Mutating an antibody against an archaeal winged helix protein

The target is a winged helix DNA-binding protein from a Micrarchaeota archaeon.

Target sequence: MPLSFIRDKPARVLLTLKDSSTPWHLSKIARSTGTTYVYVTKFISELARKGLVAIEAKGKKRLVKLTEKGILVANALDELKKKLE

Starting antibody Fv, with heavy (HC) and light (LC) chains each numbered sequentially: VH: DVQLQESGPSLVKPSQTLSLTCSVTGDSVTDDPWSWIRKFPGNRLEYMGYVDYDGEAYYNPSLKSRISITRDTSKNQYYLDLNSVTTEDTATYYCANVEGEYWGQGTLVTVSA VL: DIVLTQSPATLSVTPGNSVSLSCRASQSVSNYLHWYQQKSHESPRLLIKFANQLMSGIPSRFSGSGSGTDFTLSINSVETEDFGMYFCQQVYDQPVTFGGGTKLEIK

Predicted starting complex, target first:
């Protein structure tokens, strides 16, 4: 059941990034979350500006990881979703 | 200076496979996700799909069973294959990067007997 | 699929006058809306990304506004080089979709 006060696309992206064992390129994030590449590119840039993710350039690809702050936010979001189910 | 150029046949018979090539210069085909878009008579545009940094593809669900987008990194090219075409597939086909900054000139493909 | 309805289908204008082109989405796309220009015998050209961000090299007489479902492309003091087709594109939800276009023509 979708949570009306929690936006679906942002939540899907943040929760997906909790898997720190996956090398998350922008296109892989889009595929795994069912969102567009353009959406993910813009949203990840916003998250980076807010200090929730780090973008590491590896060659021409951009790898995305949650920062310590990002992990705390993603965990809080996950707990909130669990409590509302 | 990124440039894209479509190539392939301008006439395809119904039930055949439409195959197009996009040649990329000024950038590596592995450095951007690359898409195919078509424009039907009457100015309707359709986003067909793309191939990403890893060679994985996304396809518009309307075309999923008929479409394949692949690439050849050694030739710096990517390709469109559209199976089982009908006259309704007559369109101008464009290659473009996914963000829409670079487009080829487009190639008209007519499907007729 | 998100349907983008552009209006009017054709807009006739005398050079020097200003115009506004409308794009309406069947559901919210936030600000994930792009505008393209396509002149006769040319490929599409990205003018504006994310509703209001003018691309480098595009004249400042072009501007975009709106969010959610209602979007506007404005051209102040239309020049002869501006005539052609204009398309909106949503990049919010799969599949990516385009509007039906507005033809801007000389009056």
């Amino acid at each position: 059941m979708p949570l009306s006060f929690i936006r679906d696309k942002p939540a899907r992206v943040l929760l997906t990034l909790k898997d720190s064992s996956t090398p998350w390129h922008l296109s892989k994030i889009a595929r795994s979350t069912g969102t567009t590449y353009v959406y993910v590119t813009k949203f990840i840039s916003e998250l980076a500006r807010k200090g929730l993710v780090a973008i590491e350039a590896k060659g021409k690809k951009r790898l995305v990881k949650l920062t310590e702050k990002g992990i705390l936010v993603a965990n809080a979001l996950d707990e909130l979703k669990k409590k509302l189910e | 200076d990124v440039q894209l150029q479509e190539s392939g046949p301008s006439l395809v018979k119904p039930s055949q496979t439409l195959s197009l090539t996009c040649s990329v210069t000024g950038d590596s085909v592995t450095d951007d996700p690359w898409s195919w878009i078509r424009k039907f008579p009457g100015n309707r545009l359709e986003y067909m799909g793309y191939v990403d940094y890893d060679g994985e593809a996304y396809y518009n669900p309307s075309l999923k069973s008929r479409i394949s987008i692949t690439r050849d990194t050694s030739k710096n090219q990517y390709y469109l294959d559209l199976n089982s075409v009908t006259t309704e597939d007559t369109a101008t086909y464009y290659c473009a990067n996914v963000e829409g900054e670079y487009w080829g000139q487009g190639t008209l493909v007519t499907v007729s007997a | 699929d998100i349907v983008l309805t552009q209006s009017p289908a054709t807009l006739s204008v005398t050079p020097g006058n200003s115009v506004s082109l409308s794009c309406r989405a069947s559901q919210s796309v936030s600000n994930y809306l792009h505008w393209y220009q396509q002149k006769s015998h040319e490929s599409p050209r990205l003018l504006i990304k994310f509703a209001n961000q003018l691309m480098s090299g595009i004249p400042s007489r072009f501007s975009g506004s709106g969010s959610g479902t209602d979007f506007t492309l404005s051209i102040n003091s239309v020049e002869t080089e501006d005539f052609g087709m204009y398309f909106c594109q949503q990049v919010y939800d799969q599949p990516v979709t385009f509007g039906g276009g507005t033809k801007l023509e000389i009056k």

Nothing here has been made or tested in a lab; all structures and binding effects are predictions.

Q: Briefly, what does LC V91W do to binding?

A: It impairs predicted binding. LC V91, in CDR-L3, lies against target V38 and hydrogen-bonds to target T36 through its backbone. Tryptophan keeps these contacts and also presses on T36, while LC Q94 loses its hold there. The large ring may be crowding its neighbor. The starting design remains the current lead.

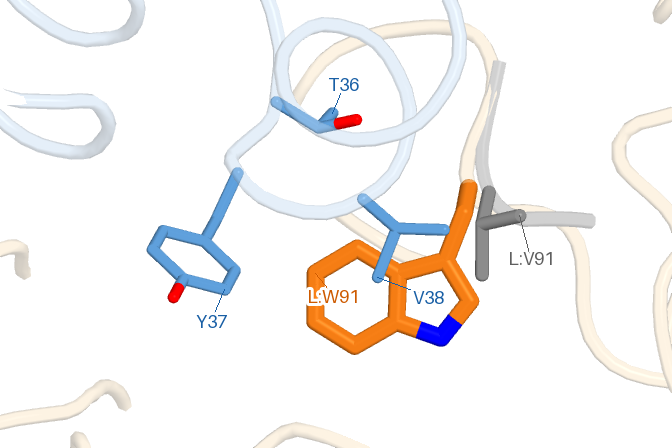
LC V91W beside target T36, Y37 and V38, with the old side chain in gray, the new one in orange and the target's residues in blue. In every panel, a dashed line is a polar contact in that particular model; the text counts only contacts that most of the models share.

Q: Is it true that HC P33W + LC Y32L would leave binding unaffected?

A: No, predicted binding drops sharply, and the pair is discarded. HC P33 in CDR-H1 rests on target Y37, and LC Y32 in CDR-L1 on target Y39 and K42. After the mutations, the antibody cannot be placed reliably on the target. Extra bulk at the first site or a missing ring at the second could be responsible.

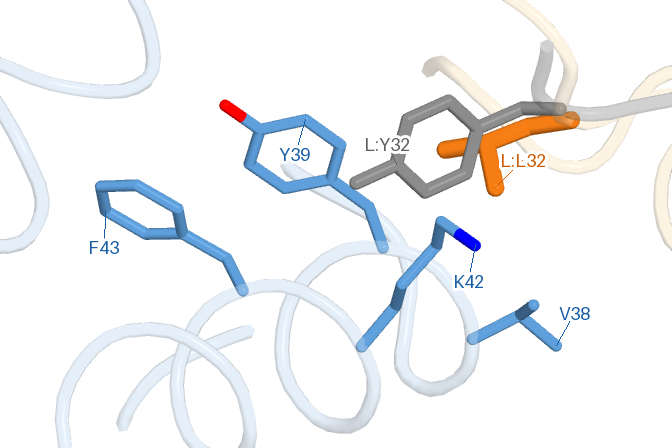
LC Y32L with target V38, Y39, K42 and F43.

Q: Is LC Y92F something I'd regret ordering?

A: Not really; predicted binding is about the same. Phenylalanine sits against target K9 and Y39 just as tyrosine does, suggesting that the hydroxyl adds little at this CDR-L3 position. The current lead keeps its tyrosine.

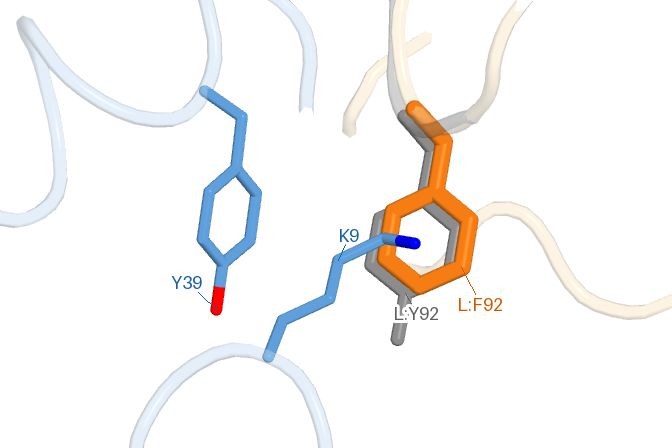
LC Y92F with target K9 and Y39.

Q: In short, how does LC F50E affect binding?

A: It weakens it in the model, so phenylalanine stays. This CDR-L2 ring covers target V38 and K42. Glutamate forms a salt bridge with K42 instead, and LC N31 gains a hydrogen bond to that lysine, but the packing goes, as does the salt bridge from HC D54 to target K61. An exposed charge pair is probably poor compensation for nonpolar contact.

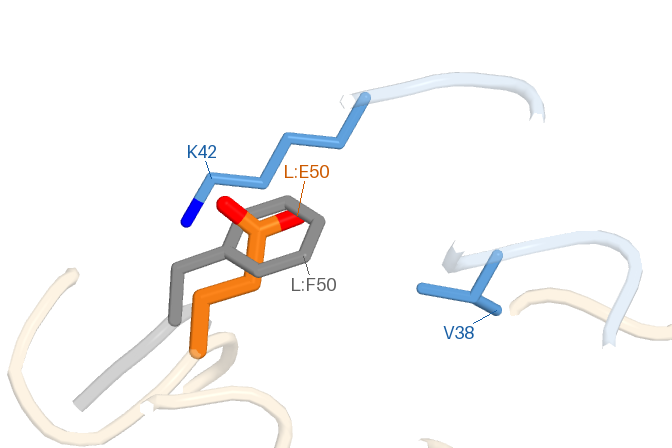
LC F50E with target V38 and K42.

Q: Would LC Y32F + H34Y leave binding unchanged?

A: No, binding is predicted to rise, and this design becomes the current lead. LC F32 keeps the tyrosine's contacts with target Y39 and K42 and adds target V38. Nearby in CDR-L1, LC Y34 only grazes V38, as histidine did. A less polar ring may settle better against this helix, but the mutations come together, so neither can take the credit alone.

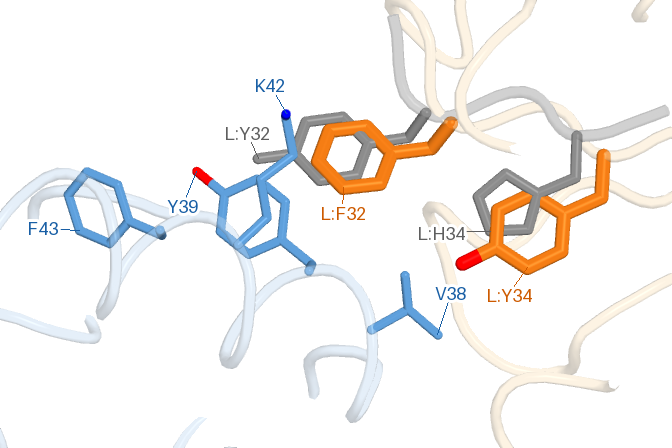
LC Y32F + H34Y with target V38, Y39, K42 and F43.

Q: Would I regret ordering HC V98L?

A: Probably; predicted binding gets worse, so valine stays. Both side chains meet target Y37 from CDR-H3. Elsewhere, LC Y92 gains a backbone hydrogen bond to target K9, and HC D54 loses its salt bridge to target K61. The longer leucine may shift the antibody, though the contacts give no clear cause.

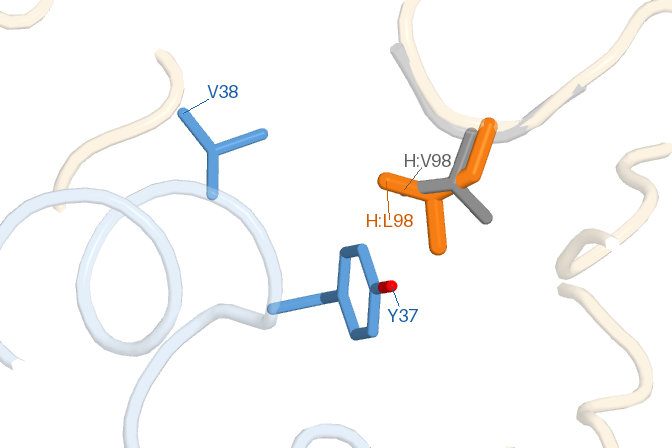
HC V98L with target Y37 and V38.

Q: Briefly, what does HC D54Y mean for binding?

A: It has essentially no predicted effect and is not kept. In CDR-H2, aspartate touches and hydrogen-bonds to target H25 and pairs with target K61. Tyrosine retains only the packing on H25. Either those polar contacts are worth little, or the ring makes up for them.

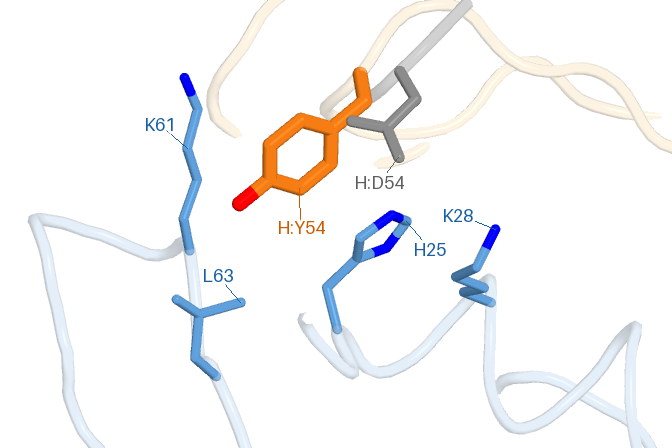
HC D54Y with target H25, K28, K61 and L63.

Q: Is it true that LC Q94N makes no difference to binding?

A: No, predicted binding improves, and the mutation joins the current lead. Asparagine preserves glutamine's contact with target T36 and adds a hydrogen bond to the backbone of target T35. Being a carbon shorter seems to put its amide in the right place for this target loop.

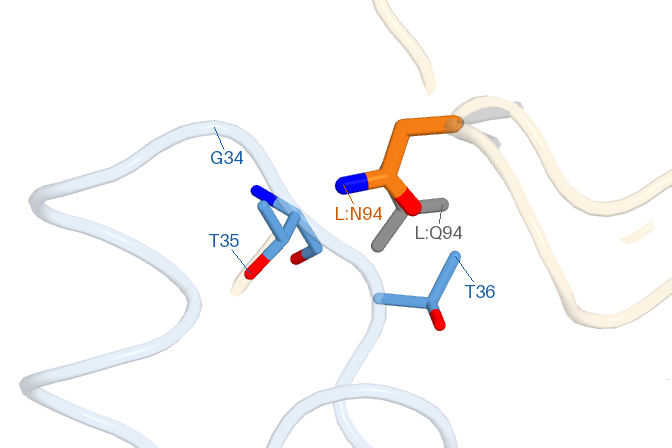
LC Q94N with target G34, T35 and T36.

Q: Is HC Y53D an order I'd regret?

A: Not really; modelled binding hardly moves. In the current lead, this CDR-H2 tyrosine leans on target K61. Aspartate instead hydrogen-bonds to target S27 and makes a backbone hydrogen bond with K61. The exchange looks roughly even, and tyrosine stays.

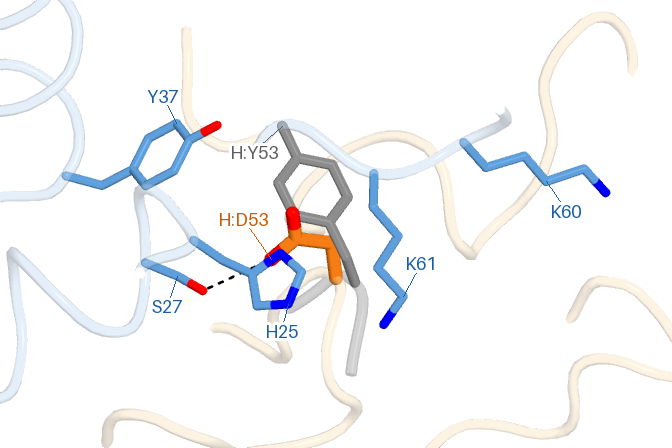
HC Y53D with target H25, S27, Y37, K60 and K61.

Q: What does LC F32W do to binding?

A: It badly impairs predicted binding and is dropped. Tryptophan touches target V38, Y39 and K42, just as phenylalanine does, so the contacts don't explain the loss. The larger ring may simply fit poorly against the helix.

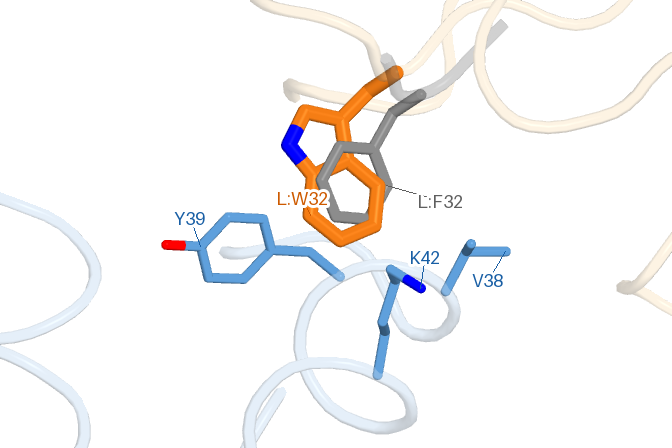
LC F32W with target V38, Y39 and K42.

Q: Would binding be unaffected by HC D52L?

A: No, it is expected to fall, so aspartate stays. HC D52, in CDR-H2, hydrogen-bonds to target S27 and forms a salt bridge with target R31. Leucine can do neither, and just rests against S27 and target Y37. Its neighbors adjust: HC Y53 gains contact with Y37 as HC V98 loses it, and HC D54 swaps target K61 for S27. A serine and an arginine are likely better served by a carboxylate.

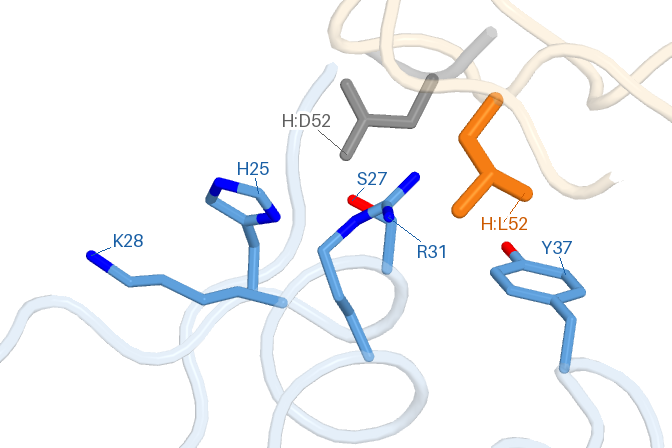
HC D52L with target H25, S27, K28, R31 and Y37.

Q: Would I be sorry to have ordered HC Y50D + LC F32R?

A: Very likely; predicted binding is far worse, and neither mutation is kept. HC Y50 in CDR-H2 lies against target Y37, whereas aspartate finds no lasting partner. LC R32 still meets target Y39 and K42 and hydrogen-bonds to the Y39 backbone, but loses target V38, which LC Y34 now contacts. Replacing rings with charges, including a positive one beside K42, may be costly, but the blame cannot be divided.

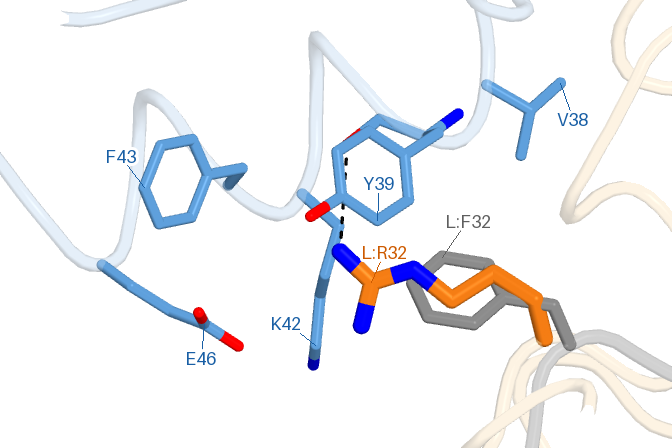
LC F32R with target V38, Y39, K42, F43 and E46.

Q: Briefly, how does HC E99K affect binding?

A: It improves predicted binding, and this design is now the current lead. The CDR-H3 glutamate only brushes target Y37, V38 and T41. Lysine settles against T41, despite bringing a positive charge near target R62. Meanwhile, HC D31 gains contact with target K61, a salt bridge with R62 and a hydrogen bond to the R62 backbone. The benefit may be partly indirect, with R62 turning to CDR-H1 once the competing glutamate is gone.

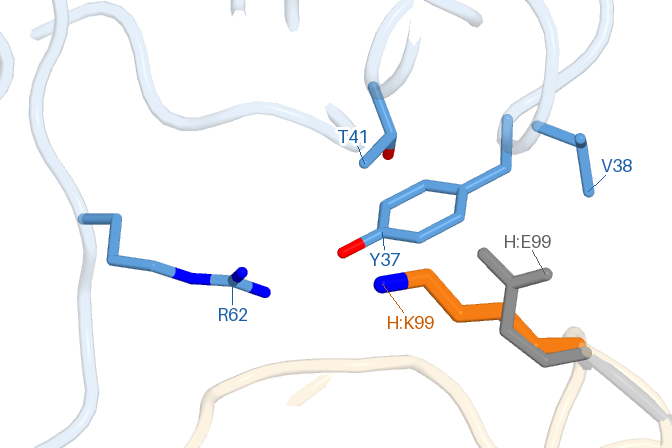
HC E99K with target Y37, V38, T41 and R62.

Q: Is it true that LC V91G would leave binding as it is?

A: No, computed binding drops, so valine stays. Glycine keeps the backbone hydrogen bond to target T36 but has no side chain to meet target V38. LC F50 also slips off V38, and HC K99 off target T41. Since tryptophan also loses here, the site seems to need a modest nonpolar side chain.

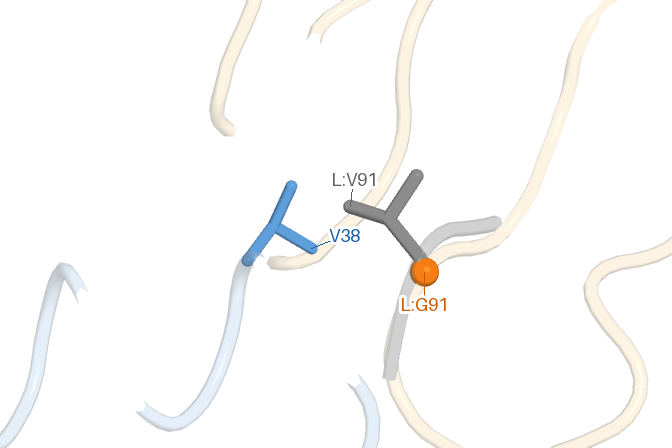
LC V91G with target V38.

Q: Is HC D32W + LC D93T something I'd regret ordering?

A: Probably; predicted binding is weaker, and the pair is set aside. HC D32 in CDR-H1 touches and hydrogen-bonds to target Y37 and forms a salt bridge with target R62, while tryptophan merely skims Y37. HC S28 loses its backbone hydrogen bond to target K60, and HC D31 loses contact with target K61 and the R62 backbone. In CDR-L3, LC D93T reduces a salt bridge with target K9 to a hydrogen bond. Either mutation could contribute.

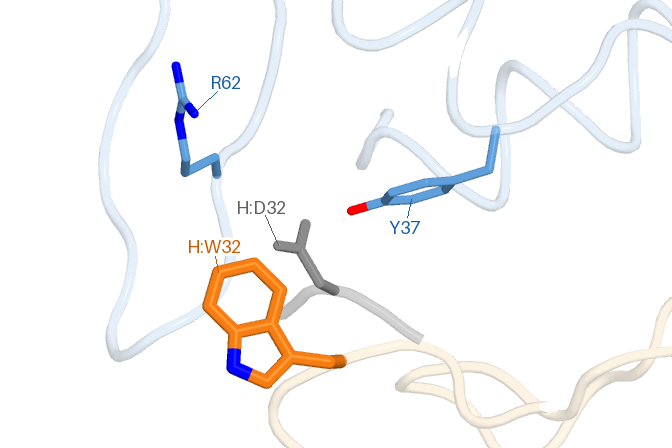
HC D32W, shown without its partner mutation, with target Y37 and R62.

Q: In short, what does HC D32W alone do to binding?

A: It impairs predicted binding, and the current lead stands. Tryptophan gives up the aspartate's bonds to target Y37 and R62 and holds no stable contact. HC S28 and HC D31 suffer the same losses as before, although HC Y53 gains a hydrogen bond to Y37 and HC D54 touches target H25. The aspartate appears to anchor its loop. This mutation is harmful by itself, while the effect of LC D93T remains uncertain.

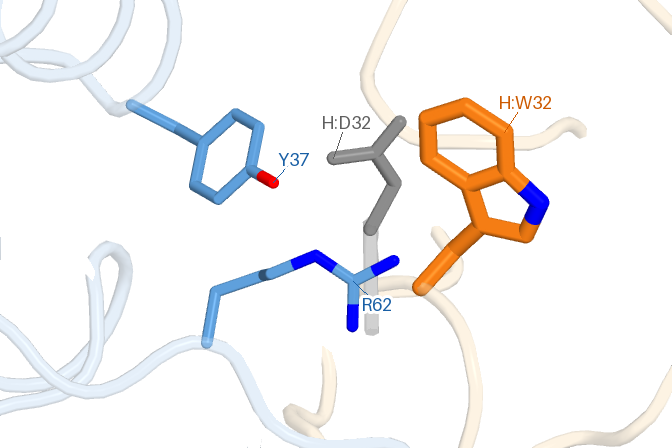
HC D32W with target Y37 and R62.

The best design overall carries LC Y32F + H34Y + Q94N and HC E99K. It is predicted to bind far better than the starting antibody, with a confidently modelled interface.

Final sequence: VH: DVQLQESGPSLVKPSQTLSLTCSVTGDSVTDDPWSWIRKFPGNRLEYMGYVDYDGEAYYNPSLKSRISITRDTSKNQYYLDLNSVTTEDTATYYCANVKGEYWGQGTLVTVSA VL: DIVLTQSPATLSVTPGNSVSLSCRASQSVSNFLYWYQQKSHESPRLLIKFANQLMSGIPSRFSGSGSGTDFTLSINSVETEDFGMYFCQQVYDNPVTFGGGTKLEIK

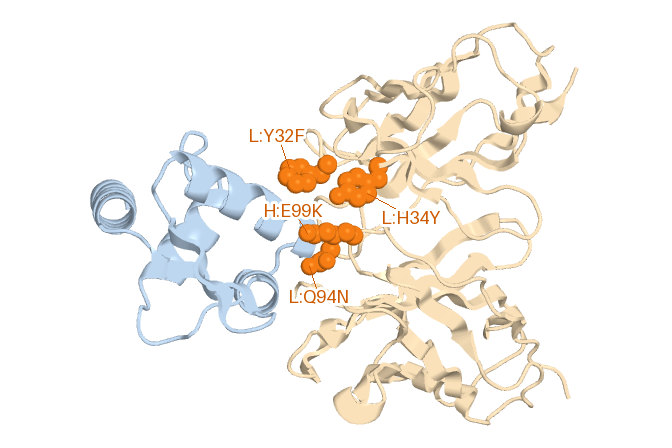
The whole final complex, with the target in pale blue, the antibody in pale orange and the side chains that differ from the start as orange spheres.

So what does this target want? On the helix carrying target Y37, V38, Y39 and K42, the predictions favor nonpolar side chains of the right size: phenylalanine at LC 50, valine at LC 91 and HC 98, and phenylalanine at LC 32, adopted together with LC Y34. LC 92 takes tyrosine or phenylalanine. HC P33 and HC Y50 are sensible to keep, although each is only changed as part of a pair.

Around that helix, the predictions favor well-placed polar groups. Aspartate suits HC 32, facing target Y37 and R62, and HC 52, facing target S27 and R31. HC D31 engages the target from K60 to R62, LC D93 pairs with target K9, and asparagine at LC 94 reaches the target T35 backbone. HC 99 does better with lysine against target T41 than with glutamate, so charge matching alone is an unreliable guide. HC 53 and HC 54 each accept tyrosine or aspartate.

The predictions argue against extra bulk at LC 32, LC 91 and HC 98, against emptying LC 91, against trading the LC 50 ring for a salt bridge, and against putting large nonpolar side chains in place of the aspartates at HC 32 and HC 52.